The target is holo-ACP synthase from Archangiaceae: MRLVGHGIDIVEVGRIRDLLATSREDFEPAWFTSVEQEAARQHPDPAAFYARRHAAKEAVLKALGTGLTQDIAPIDVEIQAQESGAPVVVLSGGALAVAKQLGIRRWLLSISDTEHLAIASALALQDDS

The starting binder is a nanobody, numbered sequentially along its chain: QVQLQESGGGLVMTGGSLRLSCAVSGRKVPLFISAWFRQAPGKEREFVSGMLLFNGETYSADSVKDRFTISRDKTKNTVYLQMNSLKPEDTAVYYCAAGQSINPESIINLEGYVYWGQGTQVTVSS

Computed backbone of the complex, before any changes:
């Protein structure tokens, strides 16, 4: 496996909480898939949950080297949990297209948080050809 | 598809004022940040002033923070840049930009913005 991208992002949980309080109708569906929204409803603090996902999506987008574009939206990056609780990156749309063009076959994602901050680190890996 | 159109540029004397407008139109995509950037001949595009659209927080480059004010009219989907006490150094093409990022760091950086206008010329003469 060869490392071809790395991204890191940090976000304030309070900023996510403010967005959910003032702009949920625009923010939530723009940034989070239905799978992620359902998972957030099960969490005792949805703002903290969404902050972790937001940081993770930003880290993945940075590792792709593109960020958001007219063809790459935040919902193209879905963060799921394995049965172990470990985060998993699932790409669709424009983000998947870029990942395929870059030969990305695997993601490593790590997420950590405090009461106030969420941070994520993403590594994009390709096969040794 | 989101489109941004700047207006209000022109020629003004040193010490004068201009108000730039950025009309946002097109297909609905939620936007969370907006900003003005400028590019003088032979220079890179630089941040001027920006806003978090959901709460109205504003940020300005040190060189303009006492003279330029970003604002918006939610009902007209328009962002403004009020430029006072203009100097010849302010001569540039001014660009309106918008994006989906919510991070304050993204406000000052070009890569935080997905949509860009075509620019409006501001010329400050002595």

All structures and effects on binding here are computed, not measured, and reflect a model's judgment of the interface.

## Step 1

Q: Binder Q100, in CDR3, makes a backbone hydrogen bond to target W31, while L31 in CDR1 has no steady contact. What follows from Q to L at position 100 and L to F at position 31?

A: Predicted affinity is higher, and this becomes the current lead. L100 keeps the hydrogen bond and adds packing against target L68 and P74, a nonpolar patch that plausibly suits leucine better than glutamine. F31 makes no steady contact, though an indirect contribution remains possible.

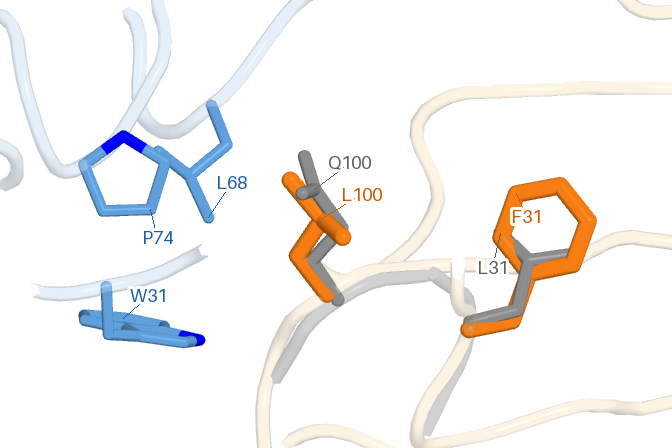
Q to L at position 100 and L to F at position 31 near target W31, L68 and P74, with old side chains gray, new ones orange and target residues blue. Each close-up shows one of several predicted models, with close polar atoms joined by dashes; some don't hold up in repeat predictions, and the text doesn't count them.

## Step 2

Q: Binder F54, in CDR2, rests on target R15 and L19, and L100 on L68 and P74. What if we make F to L at position 54 and L to F at position 100?

A: The pair underperforms in silico. L54 trades target R15 for F27, and F100 reaches L61 and A73 but loses the bond to W31. The binder shifts, pulling its P30 and F32 off target D26, perhaps to accommodate the larger ring.

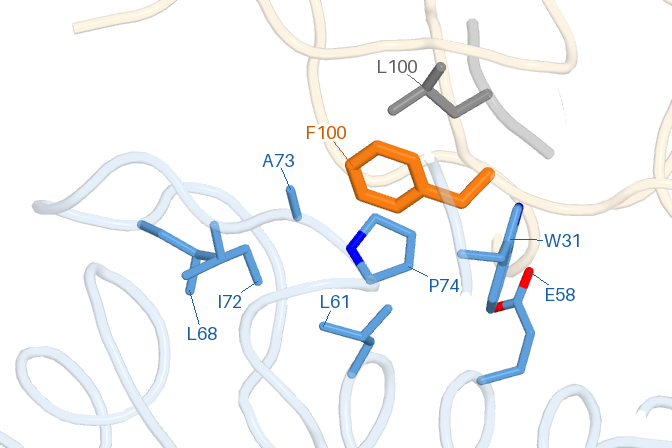
L to F at position 100, with target W31, L61, A73 and P74.

## Step 3

Q: Binder I102 sits among target R15, L19, F27 and H54, and L100 touches W31, L68 and P74. How do I to V at position 102 and L to I at position 100 fare?

A: They are computed to be unfavorable. I100 keeps the same partners, but V102 no longer reaches target R15. The shorter side chain may underfill its site, although isoleucine's branching at 100 could also matter.

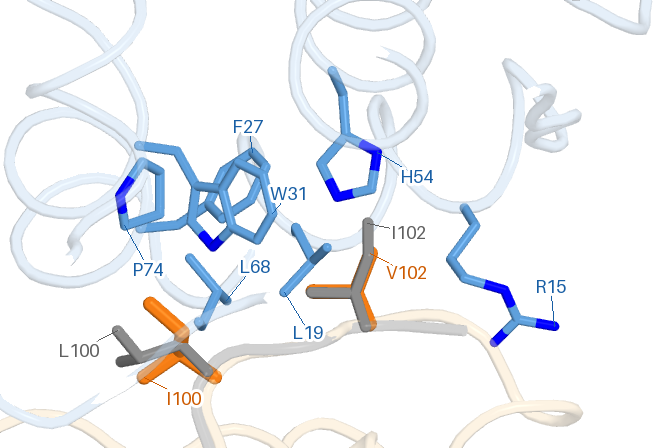
I to V at position 102 and L to I at position 100, with target R15, L19, F27 and P74.

## Step 4

Q: Binder F54 lies against target R15 and L19, whereas E105 has no stable partner. What comes of F to M at position 54 with E to Y at position 105?

A: Predicted affinity is much lower. M54 keeps target L19 but exchanges R15 for S23, and Y105 finds no partner. A flat ring may suit this surface better than a flexible chain, but the contacts hardly explain so large a drop.

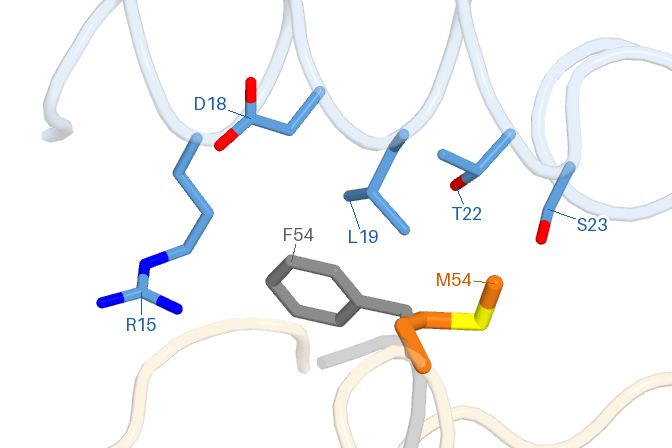
F to M at position 54, with target R15, L19 and S23.

## Step 5

Q: Binder P30 touches target D26, F54 and P104 both touch R15, and V114 lies on L68, T69 and Q70. What about P to E at position 30, F to Y at position 54, P to V at position 104 and V to N at position 114?

A: The set underperforms badly in silico. E30 puts a negative charge beside target D26, a likely source of repulsion, and V104 only grazes R15. Y54 hydrogen-bonds to target R15 and N114 to the L68 backbone, so any benefit from those bonds appears outweighed.

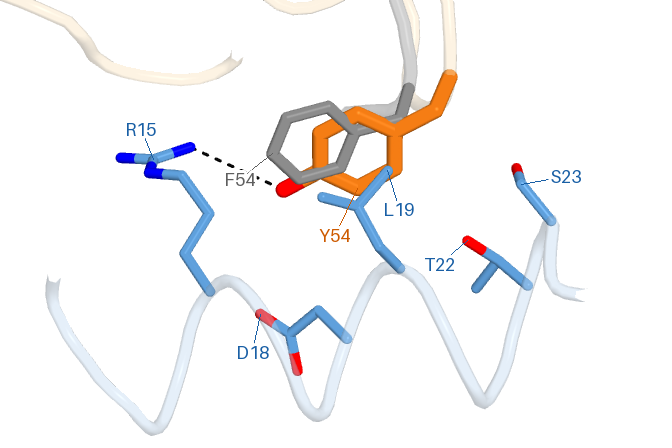
F to Y at position 54, with target R15, D18 and L19.

## Step 6

Q: Binder F32 covers target L19, D26, F27 and A30, and P104 leans on R15. What happens with F to K at position 32 and P to Y at position 104?

A: This is computed to be strongly unfavorable, and no reliable binding arrangement emerges. Lysine probably suits the largely nonpolar patch poorly, but there are no trustworthy new contacts to check.

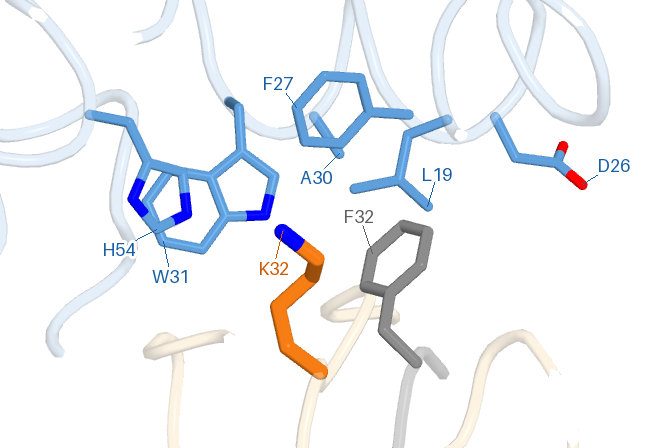
F to K at position 32, with target L19, D26, F27 and A30.

## Step 7

Q: Binder P30 and F32 both touch target D26, with F32 also on L19, F27 and A30. Where do P to D at position 30 and F to L at position 32 take us?

A: Predicted affinity falls sharply, and the binder cannot be placed with confidence. Aspartate near target D26 could repel it, while leucine offers less surface than the ring it replaces.

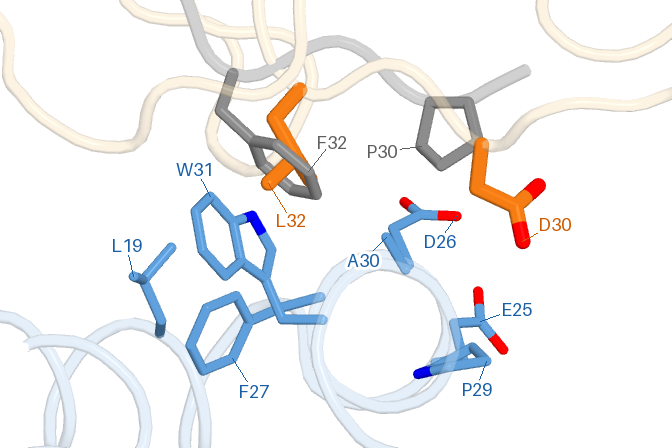
P to D at position 30 and F to L at position 32, with target D26, F27 and A30.

## Step 8

Q: Binder P30 and F32 meet the target helix around D26, Y115 touches target Q70, and E105 has no lasting contact. What results from P to Q at position 30, F to L at position 32, E to V at position 105 and Y to L at position 115?

A: The design falls far short of the current lead in silico. In a shifted complex, Q30 moves to target A30 and W31, L32 moves to F27, W31 and H54, and neither V105 nor L115 holds a contact. Binder L100 loses its bond to target W31, suggesting that the original CDR1 residues help position the other loops.

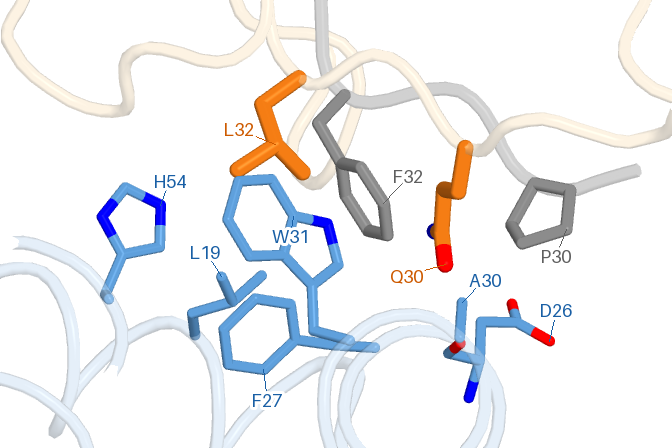
P to Q at position 30 and F to L at position 32, with target F27, A30 and W31.

## Step 9

Q: Binder L52 grazes target R15, F54 and P104 pack against it, and L100 touches W31, L68 and P74. How about L to I at position 52, F to H at position 54, L to Y at position 100 and P to L at position 104?

A: Predicted affinity is lower. I52 still grazes target R15, but binder H54 and L104 both let go of it, and Y100 trades P74 for packing on W31. The lost packing may outweigh a salt bridge gained between binder E57 and target R15.

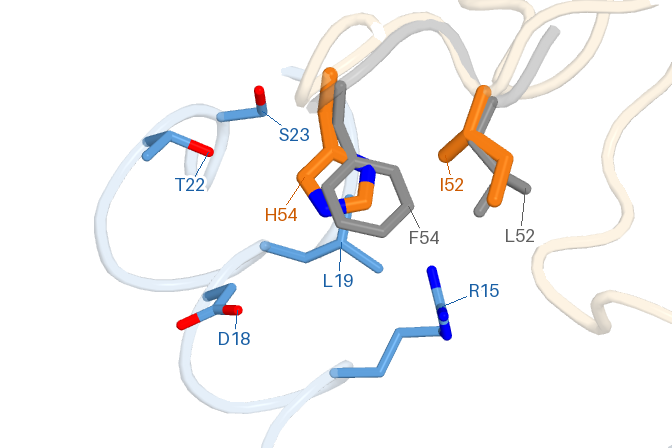
F to H at position 54 and L to I at position 52, with target R15 and L19.

## Step 10

Q: Binder P30 rests on target D26, and V114 on the loop from L68 to Q70. What do P to K at position 30 and V to Y at position 114 do?

A: The combination is computed to be unfavorable. K30 forms no steady contact, despite its charge being opposite to that of target D26. Y114 hydrogen-bonds to target E58 and packs on L61, K62 and L68, but the binder shifts. The likely price is that binder F32 leaves target D26 and F27, and L100 loses its bond to W31.

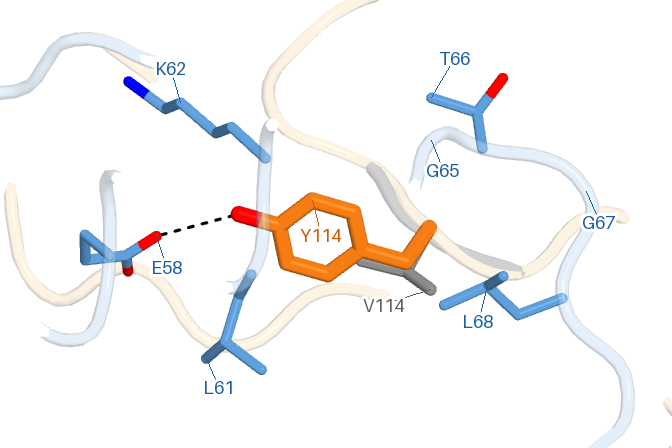
V to Y at position 114, with target E58, L61, K62 and L68, and the old binder overlaid on the new pose.

## Step 11

Q: Binder F54 and P104 touch target R15, L100 touches W31, L68 and P74, and N103 brushes D9, V11, H54 and E58. What follows from F to T at position 54, L to I at position 100, N to R at position 103 and P to L at position 104?

A: The design underperforms by a wide margin in silico, with no dependable placement on the target. Losing both a ring and a rigid proline near target R15 may be responsible, but the mutations cannot be judged separately.

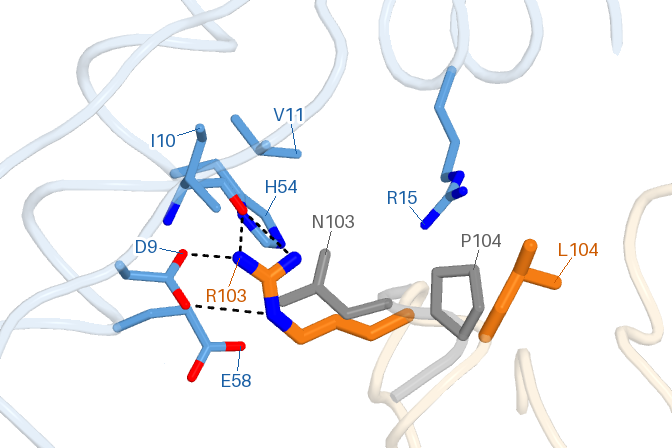
N to R at position 103 and P to L at position 104, with target D9, V11 and R15.

## Step 12

Q: Binder F32 covers the patch around target F27, L100 touches W31, L68 and P74, S101 skims W31 and E58, and P104 meets R15. What if we make F to Y at position 32, L to F at position 100, S to T at position 101 and P to F at position 104?

A: Predicted affinity drops. The binder slides, with Y32 bonding to the target A30 backbone and F100 reaching L61 and I72. T101 makes a backbone hydrogen bond to target E58, while F104 scarcely meets R15. Added bulk plausibly pushes the binder away from target D26 and R15.

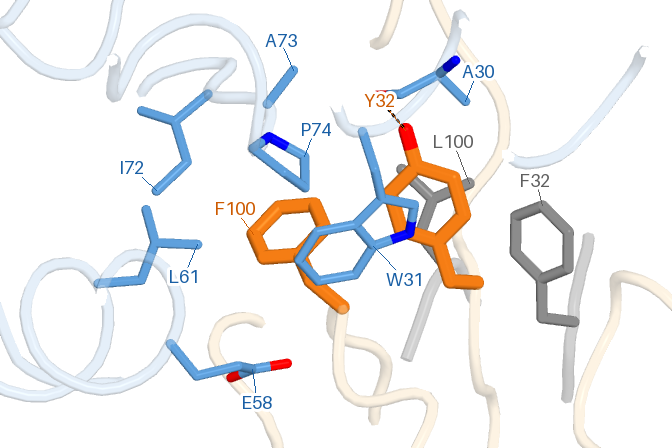
L to F at position 100 and F to Y at position 32, with target A30, W31, L61 and P74.

## Step 13

Q: Binder I33 has no steady contact, S101 skims target W31 and E58, N103 brushes D9, V11, H54 and E58, and V114 lies along L68 to Q70. What comes of I to M at position 33, S to G at position 101, N to K at position 103 and V to A at position 114?

A: The set outperforms in silico, and the current lead now carries all of these mutations. K103 forms a salt bridge with target D9, hydrogen-bonds to the I10 backbone and packs on V11. Its length and charge are the likeliest explanation, despite the positive target K62 nearby, though no variant isolates it. A114 keeps target T69, while M33 and G101 hold no contacts.

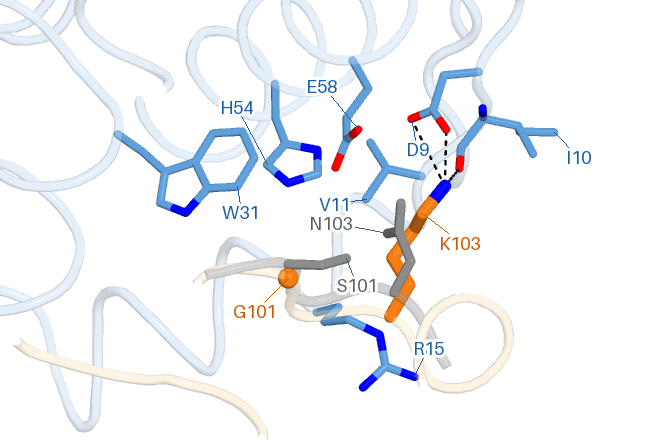
N to K at position 103 and S to G at position 101, with target D9, I10 and V11.

## Step 14

Q: Binder P30 touches target D26, F54 touches L19, L100 meets W31 and P74, and I102 sits among R15, L19, F27 and H54. How do P to T at position 30, F to E at position 54, L to P at position 100 and I to P at position 102 fare?

A: They are computed to be highly unfavorable, leaving the binder's position uncertain. Proline lacks a backbone NH and restricts the chain, so it may distort CDR3. Glutamate is also an unlikely partner for target L19.

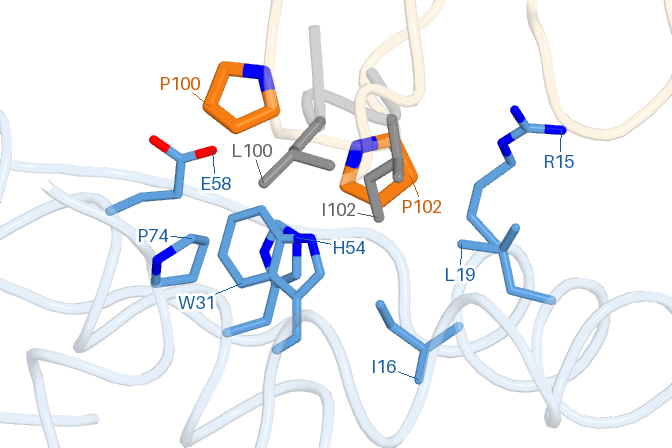
I to P at position 102 and L to P at position 100, with target L19, W31, H54 and P74.

## Step 15

Q: Binder F32 touches target D26, F27 and A30, F54 touches L19, L100 meets W31 and P74, and P104 meets R15. What about F to Y at position 32, F to I at position 54, L to Y at position 100 and P to R at position 104?

A: Predicted affinity is far lower. Y32 and Y100 bond to the backbones of target A30 and I72 respectively, I54 moves to D26 and F27, and R104 finds no partner. As in step 12, larger side chains at 32 and 100 accompany a shifted binder, which suggests crowding.

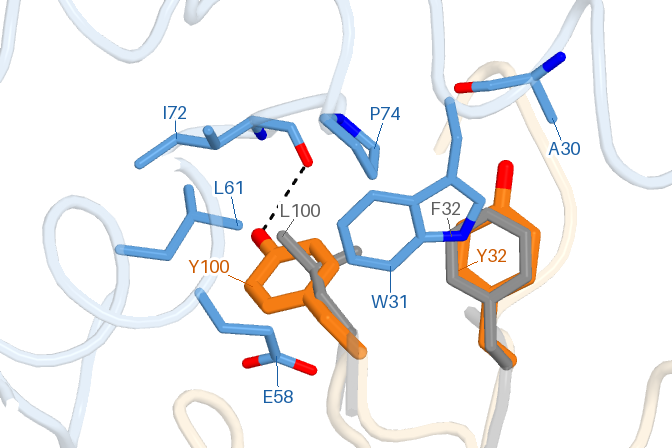
L to Y at position 100 and F to Y at position 32, with target A30, W31 and I72, and the old binder overlaid on the new pose.

## Step 16

Q: Binder F54 packs on target L19, and I107 has no lasting contact. What happens with F to Y at position 54 and I to V at position 107?

A: The pair is computed to be favorable and joins the current lead. Y54 keeps target L19 while packing on and hydrogen-bonding to R15, and V107 stays out of contact. Tyrosine probably helps by keeping the ring and adding a polar partner for arginine. If so, the accompanying mutations in step 5 may have masked that benefit.

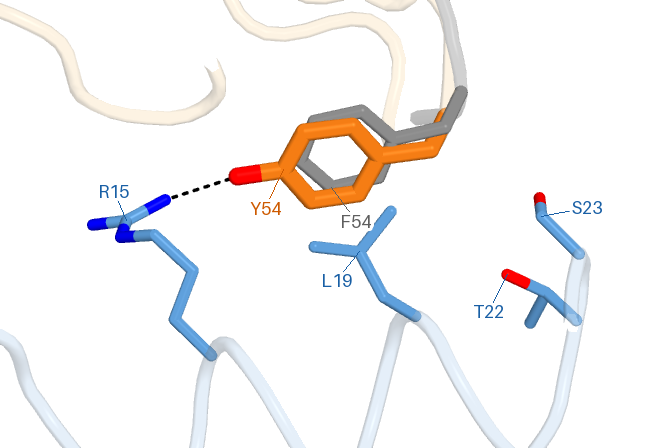
F to Y at position 54, with target R15 and L19.

## Step 17

Q: Binder L100 bonds to target W31 and packs on P74, while Y115 rests on Q70. What results from L to M at position 100 and Y to A at position 115?

A: Predicted affinity is essentially unchanged, so the current lead stays. M100 keeps those contacts and adds packing on target A30, W31 and L68. A115 only brushes target Q70, and binder A114 loses its backbone bond to that residue. Gains and losses may cancel, or both may be small.

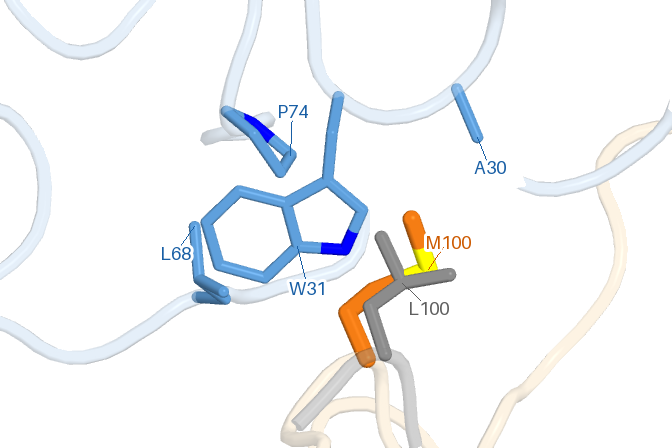
L to M at position 100, with target A30, W31, L68 and P74.

## Step 18

Q: Binder E57 forms a salt bridge with target R15, and A114 touches T69 and bonds to Q70. What do E to W at position 57 and A to H at position 114 do?

A: They underperform in silico. W57 makes no steady contact, H114 only skims the target loop, and binder Y115 leaves target Q70. Both the missing charge pair and the looser loop contact are plausible causes.

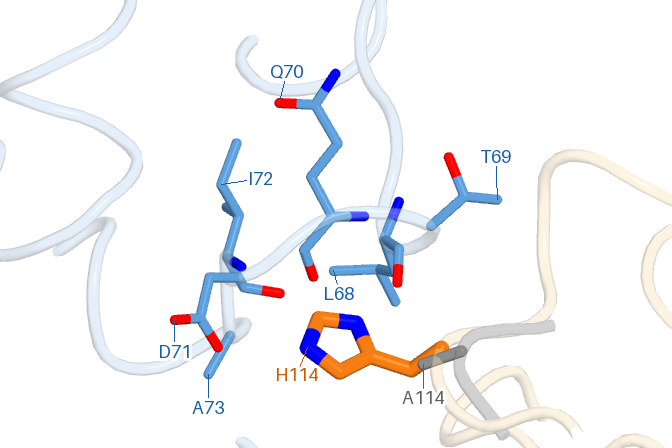
A to H at position 114, with target L68, T69, Q70 and I72.

## The resulting design

The best design comes from step 16, carries the mutations of steps 1, 13 and 16, and has a confidently modelled interface with much higher predicted affinity than the start: QVQLQESGGGLVMTGGSLRLSCAVSGRKVPFFMSAWFRQAPGKEREFVSGMLLYNGETYSADSVKDRFTISRDKTKNTVYLQMNSLKPEDTAVYYCAAGLGIKPESVINLEGYAYWGQGTQVTVSS

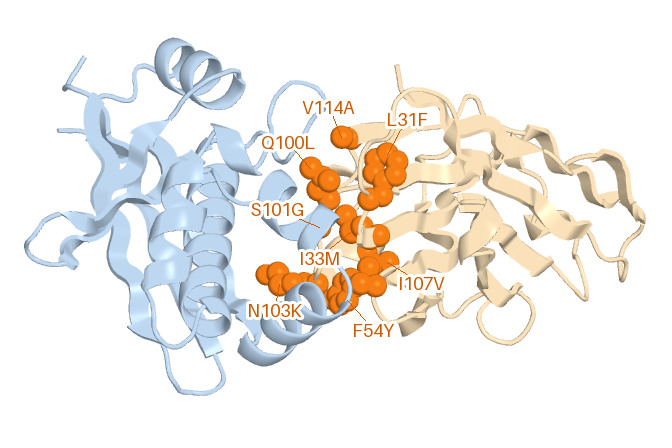
The whole final complex, with the target pale blue, the binder pale orange and side chains that differ from the start as orange spheres.

## What the predictions favor

Along the target's helices, the predictions favor nonpolar packing from binder P30 on D26, F32 on L19, F27 and A30, and I102 on L19, F27 and H54. Binder position 100 suits leucine, or perhaps methionine, which reaches target P74 while keeping the backbone bond to W31.

Around target R15, they favor binder Y54 for its ring and hydroxyl, E57 for its negative charge and P104 for compact packing. Target D9 is well matched by lysine at binder position 103, and the loop at T69 and Q70 by a small residue at 114.

Choices to avoid include acidic residues at binder position 30, replacing F32, aromatic rings at 100 or 114, proline at 100 or 102, and losing the ring at 54. Mutations were always tested in groups, so each preference is an inference, but new contacts generally do not pay off in these predictions when they displace the binder from its existing ones.